The target was an Hpt domain-containing protein, or possibly one domain of it, with the sequence: MSGPQDPVVAEAMNRLWQKYLPQIEERVATLQRAADSLASGDLSPIEQKKAASDAHKLAGVLGTFGLTDGTDLAREAEGLYEGSEEEMRRLAARLATIAEGLQAMIANRK

The starting binder was a nanobody (VHH), numbered here sequentially along its chain rather than by an antibody scheme: QVQLQESGGGLVQAGGSLRLSCAAAGRGVSKYIMGWFRQAPGKEREFVGTMDWNGDEGYYADSVKGRFIISRDNAKNTVYLQMNSLKPEDTAVYYCAALRFLGGPDNVEAYWGQGTQVTVSS

The predicted pose of the binder on its target:
Amino acid sequence: MSGPQDPVVAEAMNRLWQKYLPQIEERVATLQRAADSLASGDLSPIEQKKAASDAHKLAGVLGTFGLTDGTDLAREAEGLYEGSEEEMRRLAARLATIAEGLQAMIANRK
Amino acid sequence: QVQLQESGGGLVQAGGSLRLSCAAAGRGVSKYIMGWFRQAPGKEREFVGTMDWNGDEGYYADSVKGRFIISRDNAKNTVYLQMNSLKPEDTAVYYCAALRFLGGPDNVEAYWGQGTQVTVSS
Repeated sequence: MSGPQDPVVAEAMNRLWQKYLPQIEERVATLQRAADSLASGDLSPIEQKKAASDAHKLAGVLGTFGLTDGTDLAREAEGLYEGSEEEMRRLAARLATIAEGLQAMIANRK
Repeated sequence: QVQLQESGGGLVQAGGSLRLSCAAAGRGVSKYIMGWFRQAPGKEREFVGTMDWNGDEGYYADSVKGRFIISRDNAKNTVYLQMNSLKPEDTAVYYCAALRFLGGPDNVEAYWGQGTQVTVSS
């Protein structure tokens, strides 16, 4: 076994993060748009389904990159977008906060 | 925890091809990013490439891009490095690595194989 702080390992892991970053950013943007649409009363069923799907995929990839708080946020968003319409609408402000938190987390990871 | 065994190294003429294998075993091996590294005599170990979790695409160092292809056989828990258009500069000990983040971007776990020698003659 070798140490976790080997410079060549750190470089390899950063290259992988940079490869995935555009996809991660686009999925967070989907959650941001969905939360905006929900707040304005304009969230379509297609957009809601895409938000749930992208939240699911975010939870997986963020966990892989060690961002476990991001995984938890993404799972919460997934559950709300897949749950009852009443609860989703009641927690629209929370969904907006989740999207903002995910964006901040990704920005700080860079 | 994770054990890696490289094989397939050897002597090959410039312009030739060689395929390395890395058999992985251990608990949770599917959670690791698999990568290839190499070290030439008197030089520091350098990155060659990684395979993502999806198995769709590898990411490569510029010096090998277009010539080397990483692939994965999930049924065998084996990662391959197909090396084409080999050059004398590719001569090195090649290492397979299993890498993952532990709770944050600055905390990485790494397991290494013992290495396999590749020698490219001109």

The site comprised the target's N-terminal tail, the helix bearing Val9, Met13, Leu16 and Tyr20, and a second helical patch around Thr64 and Phe65. The nanobody began with Ile33 of CDR1 against target Met13 and Leu16, Trp53 of CDR2 against Thr64 and Phe65, and Leu99, Phe101 and Val108 of CDR3 gathered around Met13. All structures and binding outcomes described here were computational predictions, not measurements. Each candidate was built on, and compared with, the best design so far, termed the incumbent.

The first candidate changed Ala110 to Val in CDR3, and the modelled interaction was essentially unchanged. Alanine had only grazed target Ser2 and Val9, whereas valine packed against Val9. This added hydrophobic contact brought no evident benefit, and the starting design remained the incumbent.

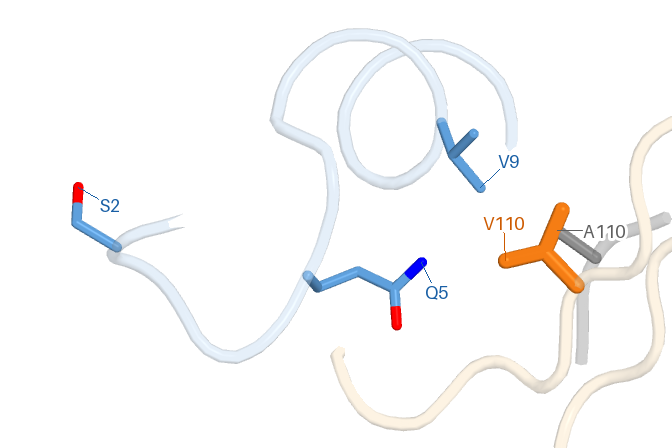
Ala110 to Val near target Ser2, Gln5 and Val9, with the old side chain gray, the new one orange and target residues blue. Only one of the repeated predictions is pictured each time, with dashes for its possible hydrogen bonds; only those that persist from model to model count as bonds in the text.

Asn54 to Asp and Glu57 to Arg in CDR2, combined with Phe101 to Val in CDR3, raised the predicted affinity. Asn54 had lacked a stable partner, but aspartate formed salt bridges with target Arg27 and Lys57. Arg57 gave up the glutamate's contact with target Lys19. Val101 retained packing on target Met13 and Phe65, added Gly66, and made a main-chain hydrogen bond with Thr64. The new polar contacts may have helped, although no substitution could be credited alone. All three were carried forward.

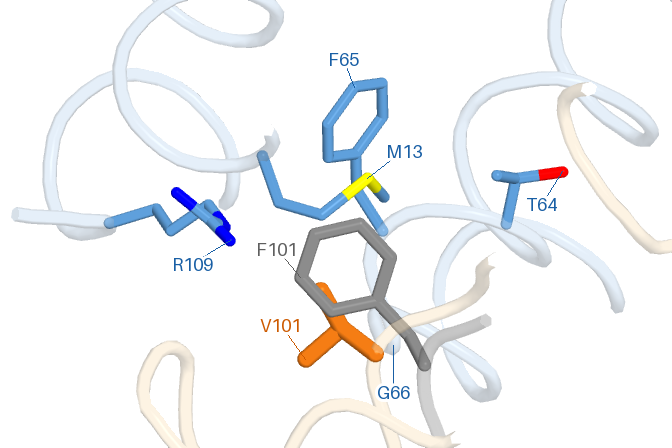
Phe101 to Val beside target Met13, Thr64, Phe65 and Gly66.

Returning Arg57 to Glu strengthened the modelled interaction. Where arginine had found no lasting contact, glutamate formed a salt bridge with target Lys19, suggesting that an acid suited this lysine's surroundings better than another positive charge. Binder Asn107 also gained a hydrogen bond to target Gln5, while Asp54 lost its bridge to Arg27. This candidate became the incumbent.

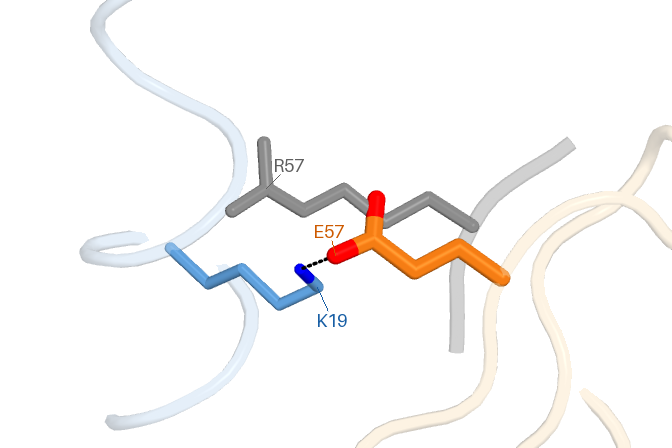
Arg57 to Glu beside target Lys19.

On this background, Ala110 to Val was disfavored by the calculation. Valine again reached target Val9, where alanine made no persistent contact. Elsewhere, binder Trp53 lost its hydrogen bond to target Thr64 and its packing on Phe65, and Ile33 exchanged Met13 for Phe65. These distant changes may explain why a previously neutral substitution now carried a cost. It was not retained.

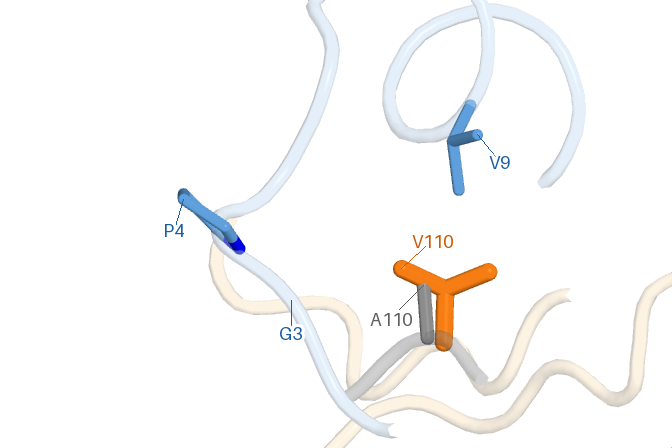
Ala110 to Val near target Gly3, Pro4 and Val9.

A candidate combining Asp52 to Val and Tyr59 to Lys in CDR2 with Val101 to Ile and Pro105 to Trp in CDR3 scored far below the incumbent. Val52 extended its packing from target Tyr20 to Leu16 and Thr64, and Trp105 spread from Lys110 across Met13, Asn14, Trp17, Phe65 and Arg109. However, binder Lys59 left Leu16 and lay against target Arg15 and Lys19, both of like charge. Ile101 lacked valine's main-chain bond to target Thr64, and binder Lys31 and Trp53 lost their hydrogen bonds to it too. The added surface apparently could not offset these changes, and the set was discarded.

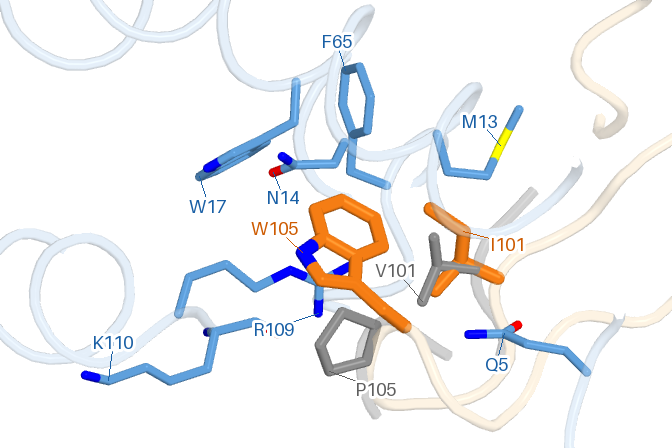
Val101 to Ile and Pro105 to Trp among target Met13, Asn14, Trp17, Phe65, Arg109 and Lys110.

Predicted affinity fell with Trp53 to Ser, Val101 to Gly and Val108 to Ile. Tryptophan had covered target Tyr20, Val61, Thr64 and Phe65 and hydrogen-bonded to Thr64, which serine scarcely reached. Gly101 preserved the main-chain bond to Thr64 but no longer packed on Met13, Phe65 or Gly66. Ile108 packed as valine had, without its backbone bond to target Gln5. Loss of nonpolar surface was a plausible cause, and the incumbent stood.

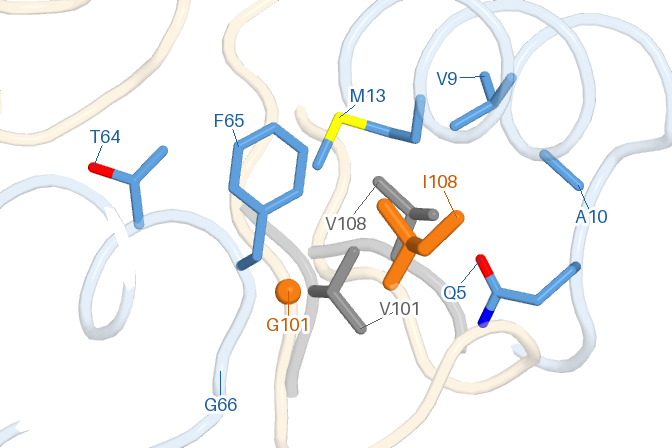
Val108 to Ile and Val101 to Gly near target Gln5, Val9, Ala10, Met13, Thr64 and Phe65.

Ile33 to Asn, Asp54 to Asn, Leu99 to Trp and Val101 to Phe were together favored by the calculation. The binder shifted on the target. Asn33 kept isoleucine's contact with target Thr64 but released Met13 and Leu16, which framework Phe47 now covered. Whereas Asp54 had by then only brushed target Lys57, Asn54 packed on Gly60 and hydrogen-bonded to Arg75 and the backbone of His56. Trp99 placed a larger side chain on the same target Val9 and Met13, and Phe101 kept valine's packing partners without the bond to Thr64.

All four were adopted. Because positions 54 and 101 had regained their original residues, the new incumbent differed from the start only at 33 and 99. One or both of those substitutions presumably encouraged the new placement.

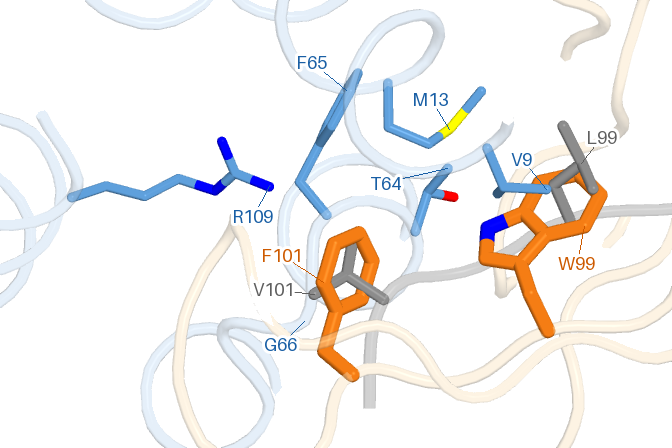
Val101 to Phe and Leu99 to Trp beside target Val9, Met13, Thr64, Phe65 and Gly66.

Asp106 to Thr, in CDR3, left predicted affinity about level. The aspartate had hydrogen-bonded to target Asn14, while threonine lay only loosely near Gln5 and Ala10, and binder Pro105 lost contact with target Arg109. These interactions thus appeared dispensable, but with nothing gained, Asp106 stayed.

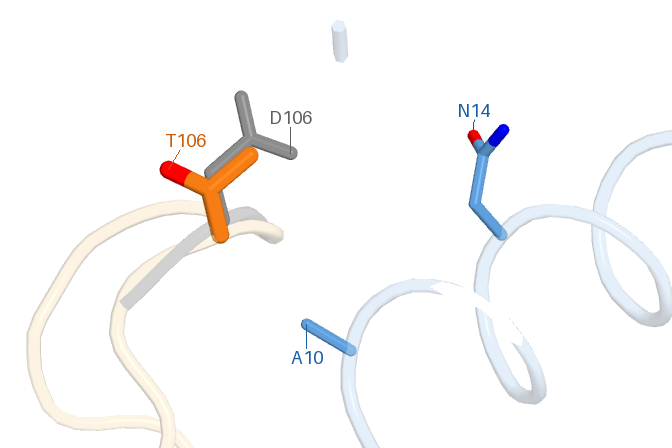
Asp106 to Thr near target Ala10 and Asn14.

With Asn33 to His, the modelled interaction grew stronger. Both residues packed on target Thr64. Binder Tyr59 now reached that threonine as well, while Glu57 lost a salt bridge it had been making with target Arg27. The imidazole ring may have fitted against Thr64 better than the smaller amide, though the contacts offered only a partial explanation. His33 was carried forward.

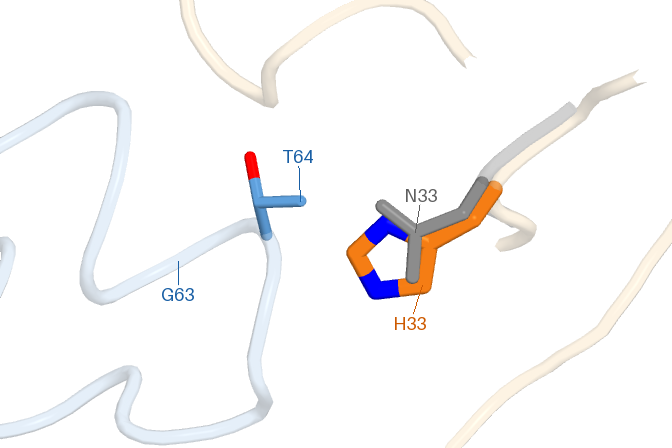
Asn33 to His beside target Gly63 and Thr64.

Glu109 to Leu, in CDR3, scored on a par with the incumbent. Glutamate had rested against target Gly3 and Pro4, and leucine added Ser2. This end of the tail seemed largely indifferent to whether its neighbor was charged or hydrophobic, and Glu109 was kept.

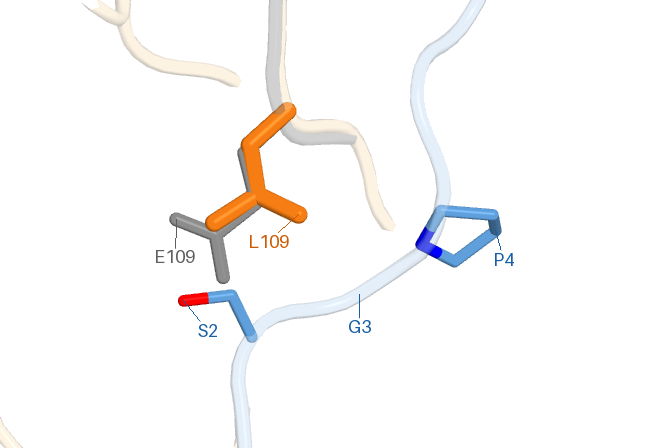
Glu109 to Leu beside target Ser2, Gly3 and Pro4.

The calculation neither favored nor disfavored Tyr111 to Phe. The tyrosine, at the end of CDR3, had merely skimmed target Ser2 and Gly3, and phenylalanine made no consistent contact. The hydroxyl group probably contributed little, and the incumbent was unchanged.

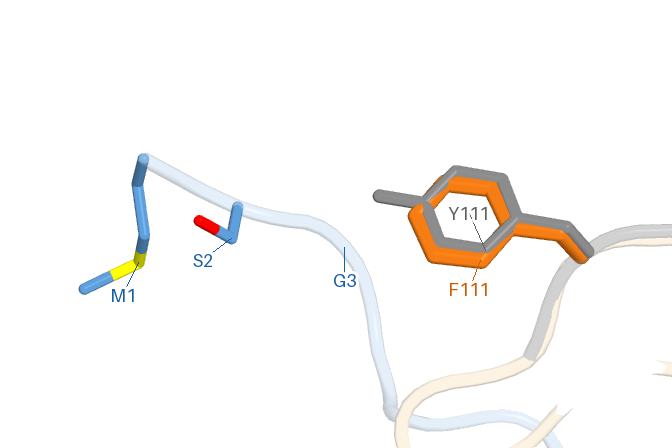
Tyr111 to Phe near target Met1, Ser2 and Gly3.

Ala110 to Thr made no appreciable difference to predicted affinity. In the shifted complex, alanine packed on target Asp6 and formed a main-chain hydrogen bond with Gly3. Threonine traded both for packing on Val9. Binder Val108 lost its backbone bond to target Asp6, while Asp52 gained hydrogen bonds to Thr64 and the backbone of Val61. Gains and losses may have cancelled, and alanine was retained.

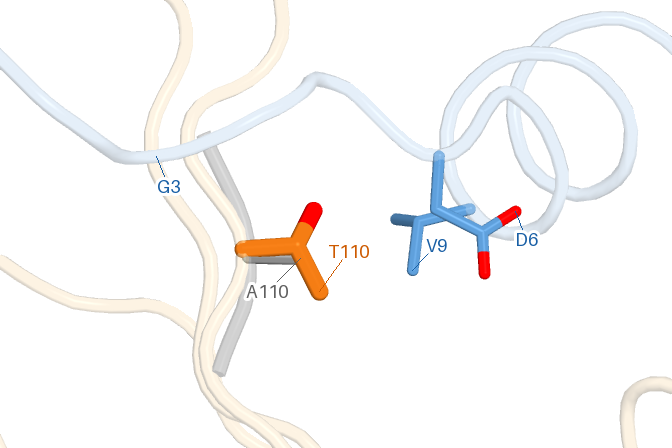
Ala110 to Thr among target Gly3, Asp6 and Val9.

The combination of Asp52 to Gln, Tyr59 to Ile, Gly104 to Gln and Ala110 to Tyr weakened the modelled interaction. Gln52 stayed as marginal to the interface as aspartate, and position 104 engaged the target in neither form. Ile59 held target Leu16, Tyr20 and Thr64 but lost Val61. Tyr110 hydrogen-bonded to the backbone of target Asp6, at the expense of the bond to Gly3. Binder Trp53 also left target Gly60, and Asn54 lost its bonds to His56 and Arg75. This loosening of CDR2 was a likely contributor, though it could not be traced to one substitution. None was kept.

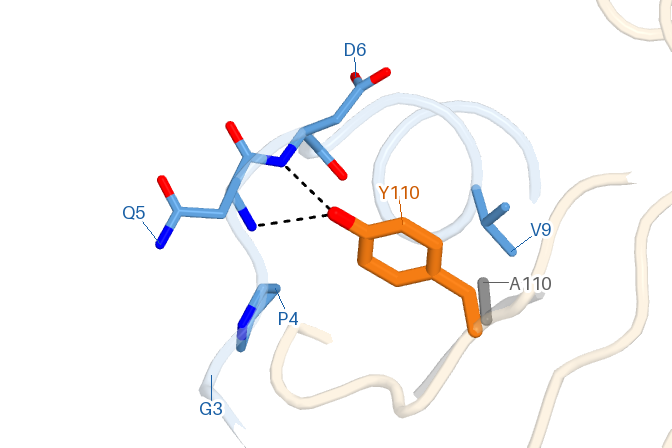
Ala110 to Tyr near target Gly3, Pro4, Gln5, Asp6 and Val9.

Predicted affinity held steady with Glu109 to Asn. Asparagine preserved the packing on target Gly3 and Pro4 and added a hydrogen bond to the Gly3 backbone, while binder Tyr111 gained one to the backbone of Ser2. Bonds to an exposed and probably mobile terminus may offer little over bonds to water. The incumbent remained.

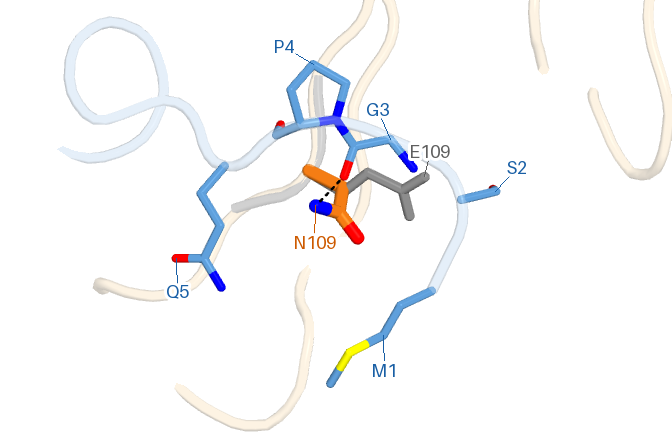
Glu109 to Asn alongside target Met1, Ser2, Gly3, Pro4 and Gln5.

Trp53 to Tyr, Asn54 to Glu, Ala110 to Leu and Tyr111 to Arg jointly scored below the incumbent. Tryptophan had lain on target Gly60 and Gly63, with a backbone bond to Thr64, whereas tyrosine made only glancing contacts. Glu54 formed a salt bridge with target Arg75 and packed on His56, Ala59 and Gly60, but lost the hydrogen bond to the His56 backbone. Leu110 exchanged target Gly3 and Asp6 for Val9, and Arg111 found no partner. Binder His33 also slipped from target Thr64 to Gly63, and Phe101 left Met13. Glycines leave room for a broad ring to lie close to a helix, so losing the indole may have mattered. The candidate was set aside.

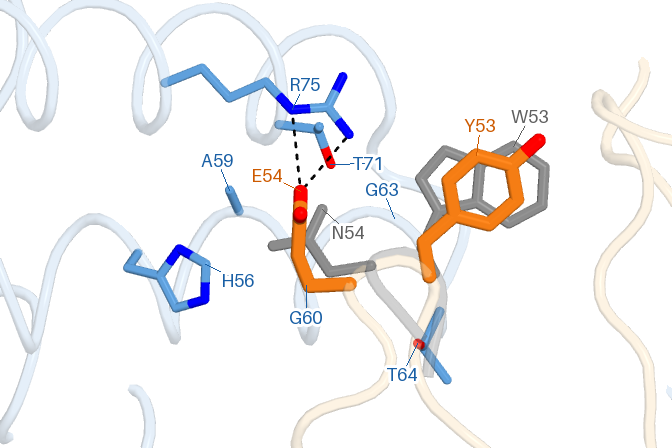
Trp53 to Tyr and Asn54 to Glu facing target His56, Ala59, Gly60, Gly63, Thr64 and Arg75.

Tyr111 to Arg alone left the modelled interaction much as it was. Arginine lost the tyrosine's faint contact with target Ser2 and Gly3 and gained none, which suggested that the preceding decline arose mainly from the other substitutions. Tyr111 was retained.

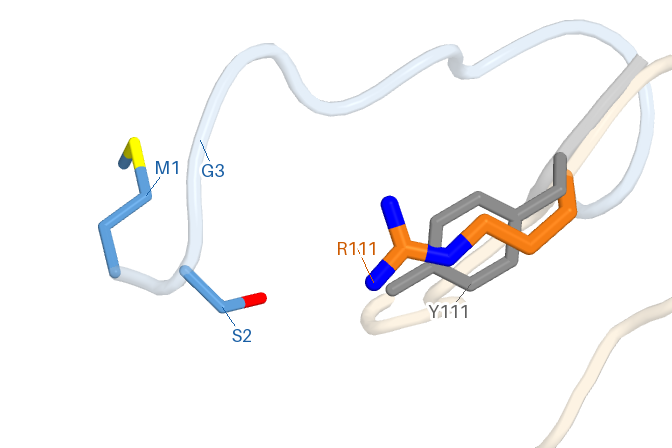
Tyr111 to Arg near target Met1, Ser2 and Gly3.

The best design overall was the one established by Asn33 to His: QVQLQESGGGLVQAGGSLRLSCAAAGRGVSKYHMGWFRQAPGKEREFVGTMDWNGDEGYYADSVKGRFIISRDNAKNTVYLQMNSLKPEDTAVYYCAAWRFLGGPDNVEAYWGQGTQVTVSS

Its interface was predicted with confidence, and it scored far above the starting nanobody, from which it differed only by Ile33 to His and Leu99 to Trp.

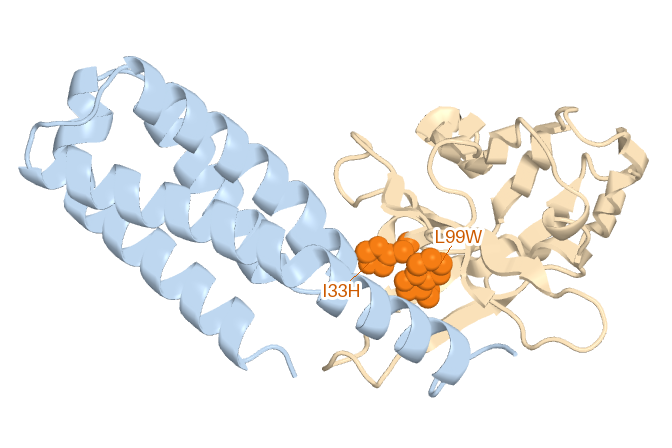
The final complex, with the target pale blue, the binder pale orange and the side chains that differ from the start as orange spheres.

The predictions favored a binder that covered the target's nonpolar helical surface with aromatic side chains. Trp99 and Phe101 lay over target Val9, Met13 and Phe65, joined by framework Phe37, Phe47 and Trp112 along the stretch from Val8 to Leu16, although those framework residues were never varied. Around target Thr64, histidine was preferred to asparagine at binder position 33, with Tyr59 spanning Leu16, Tyr20, Val61 and Thr64, and Trp53 resting on the helix glycines. Polar contacts bordered this core: binder Asn54 bonded to target His56 and Arg75, and the CDR3 backbone at 108 and 110 paired with the tail. Target Lys19 appeared to suit an acidic partner, supplied earlier by Glu57 and in the final complex by Asp62.

The calculations argued against arginine at binder position 57 and, less directly, against replacing Trp53 or Tyr59 or reducing position 101 to glycine, changes that were tried only in combinations. Enlarging Ala110 never improved predicted affinity, and the substitutions at 106, 109 and 111 were neutral. Additional contacts with the tip of the tail went unrewarded, and the designs that fared best were those that kept the two helical patches well covered.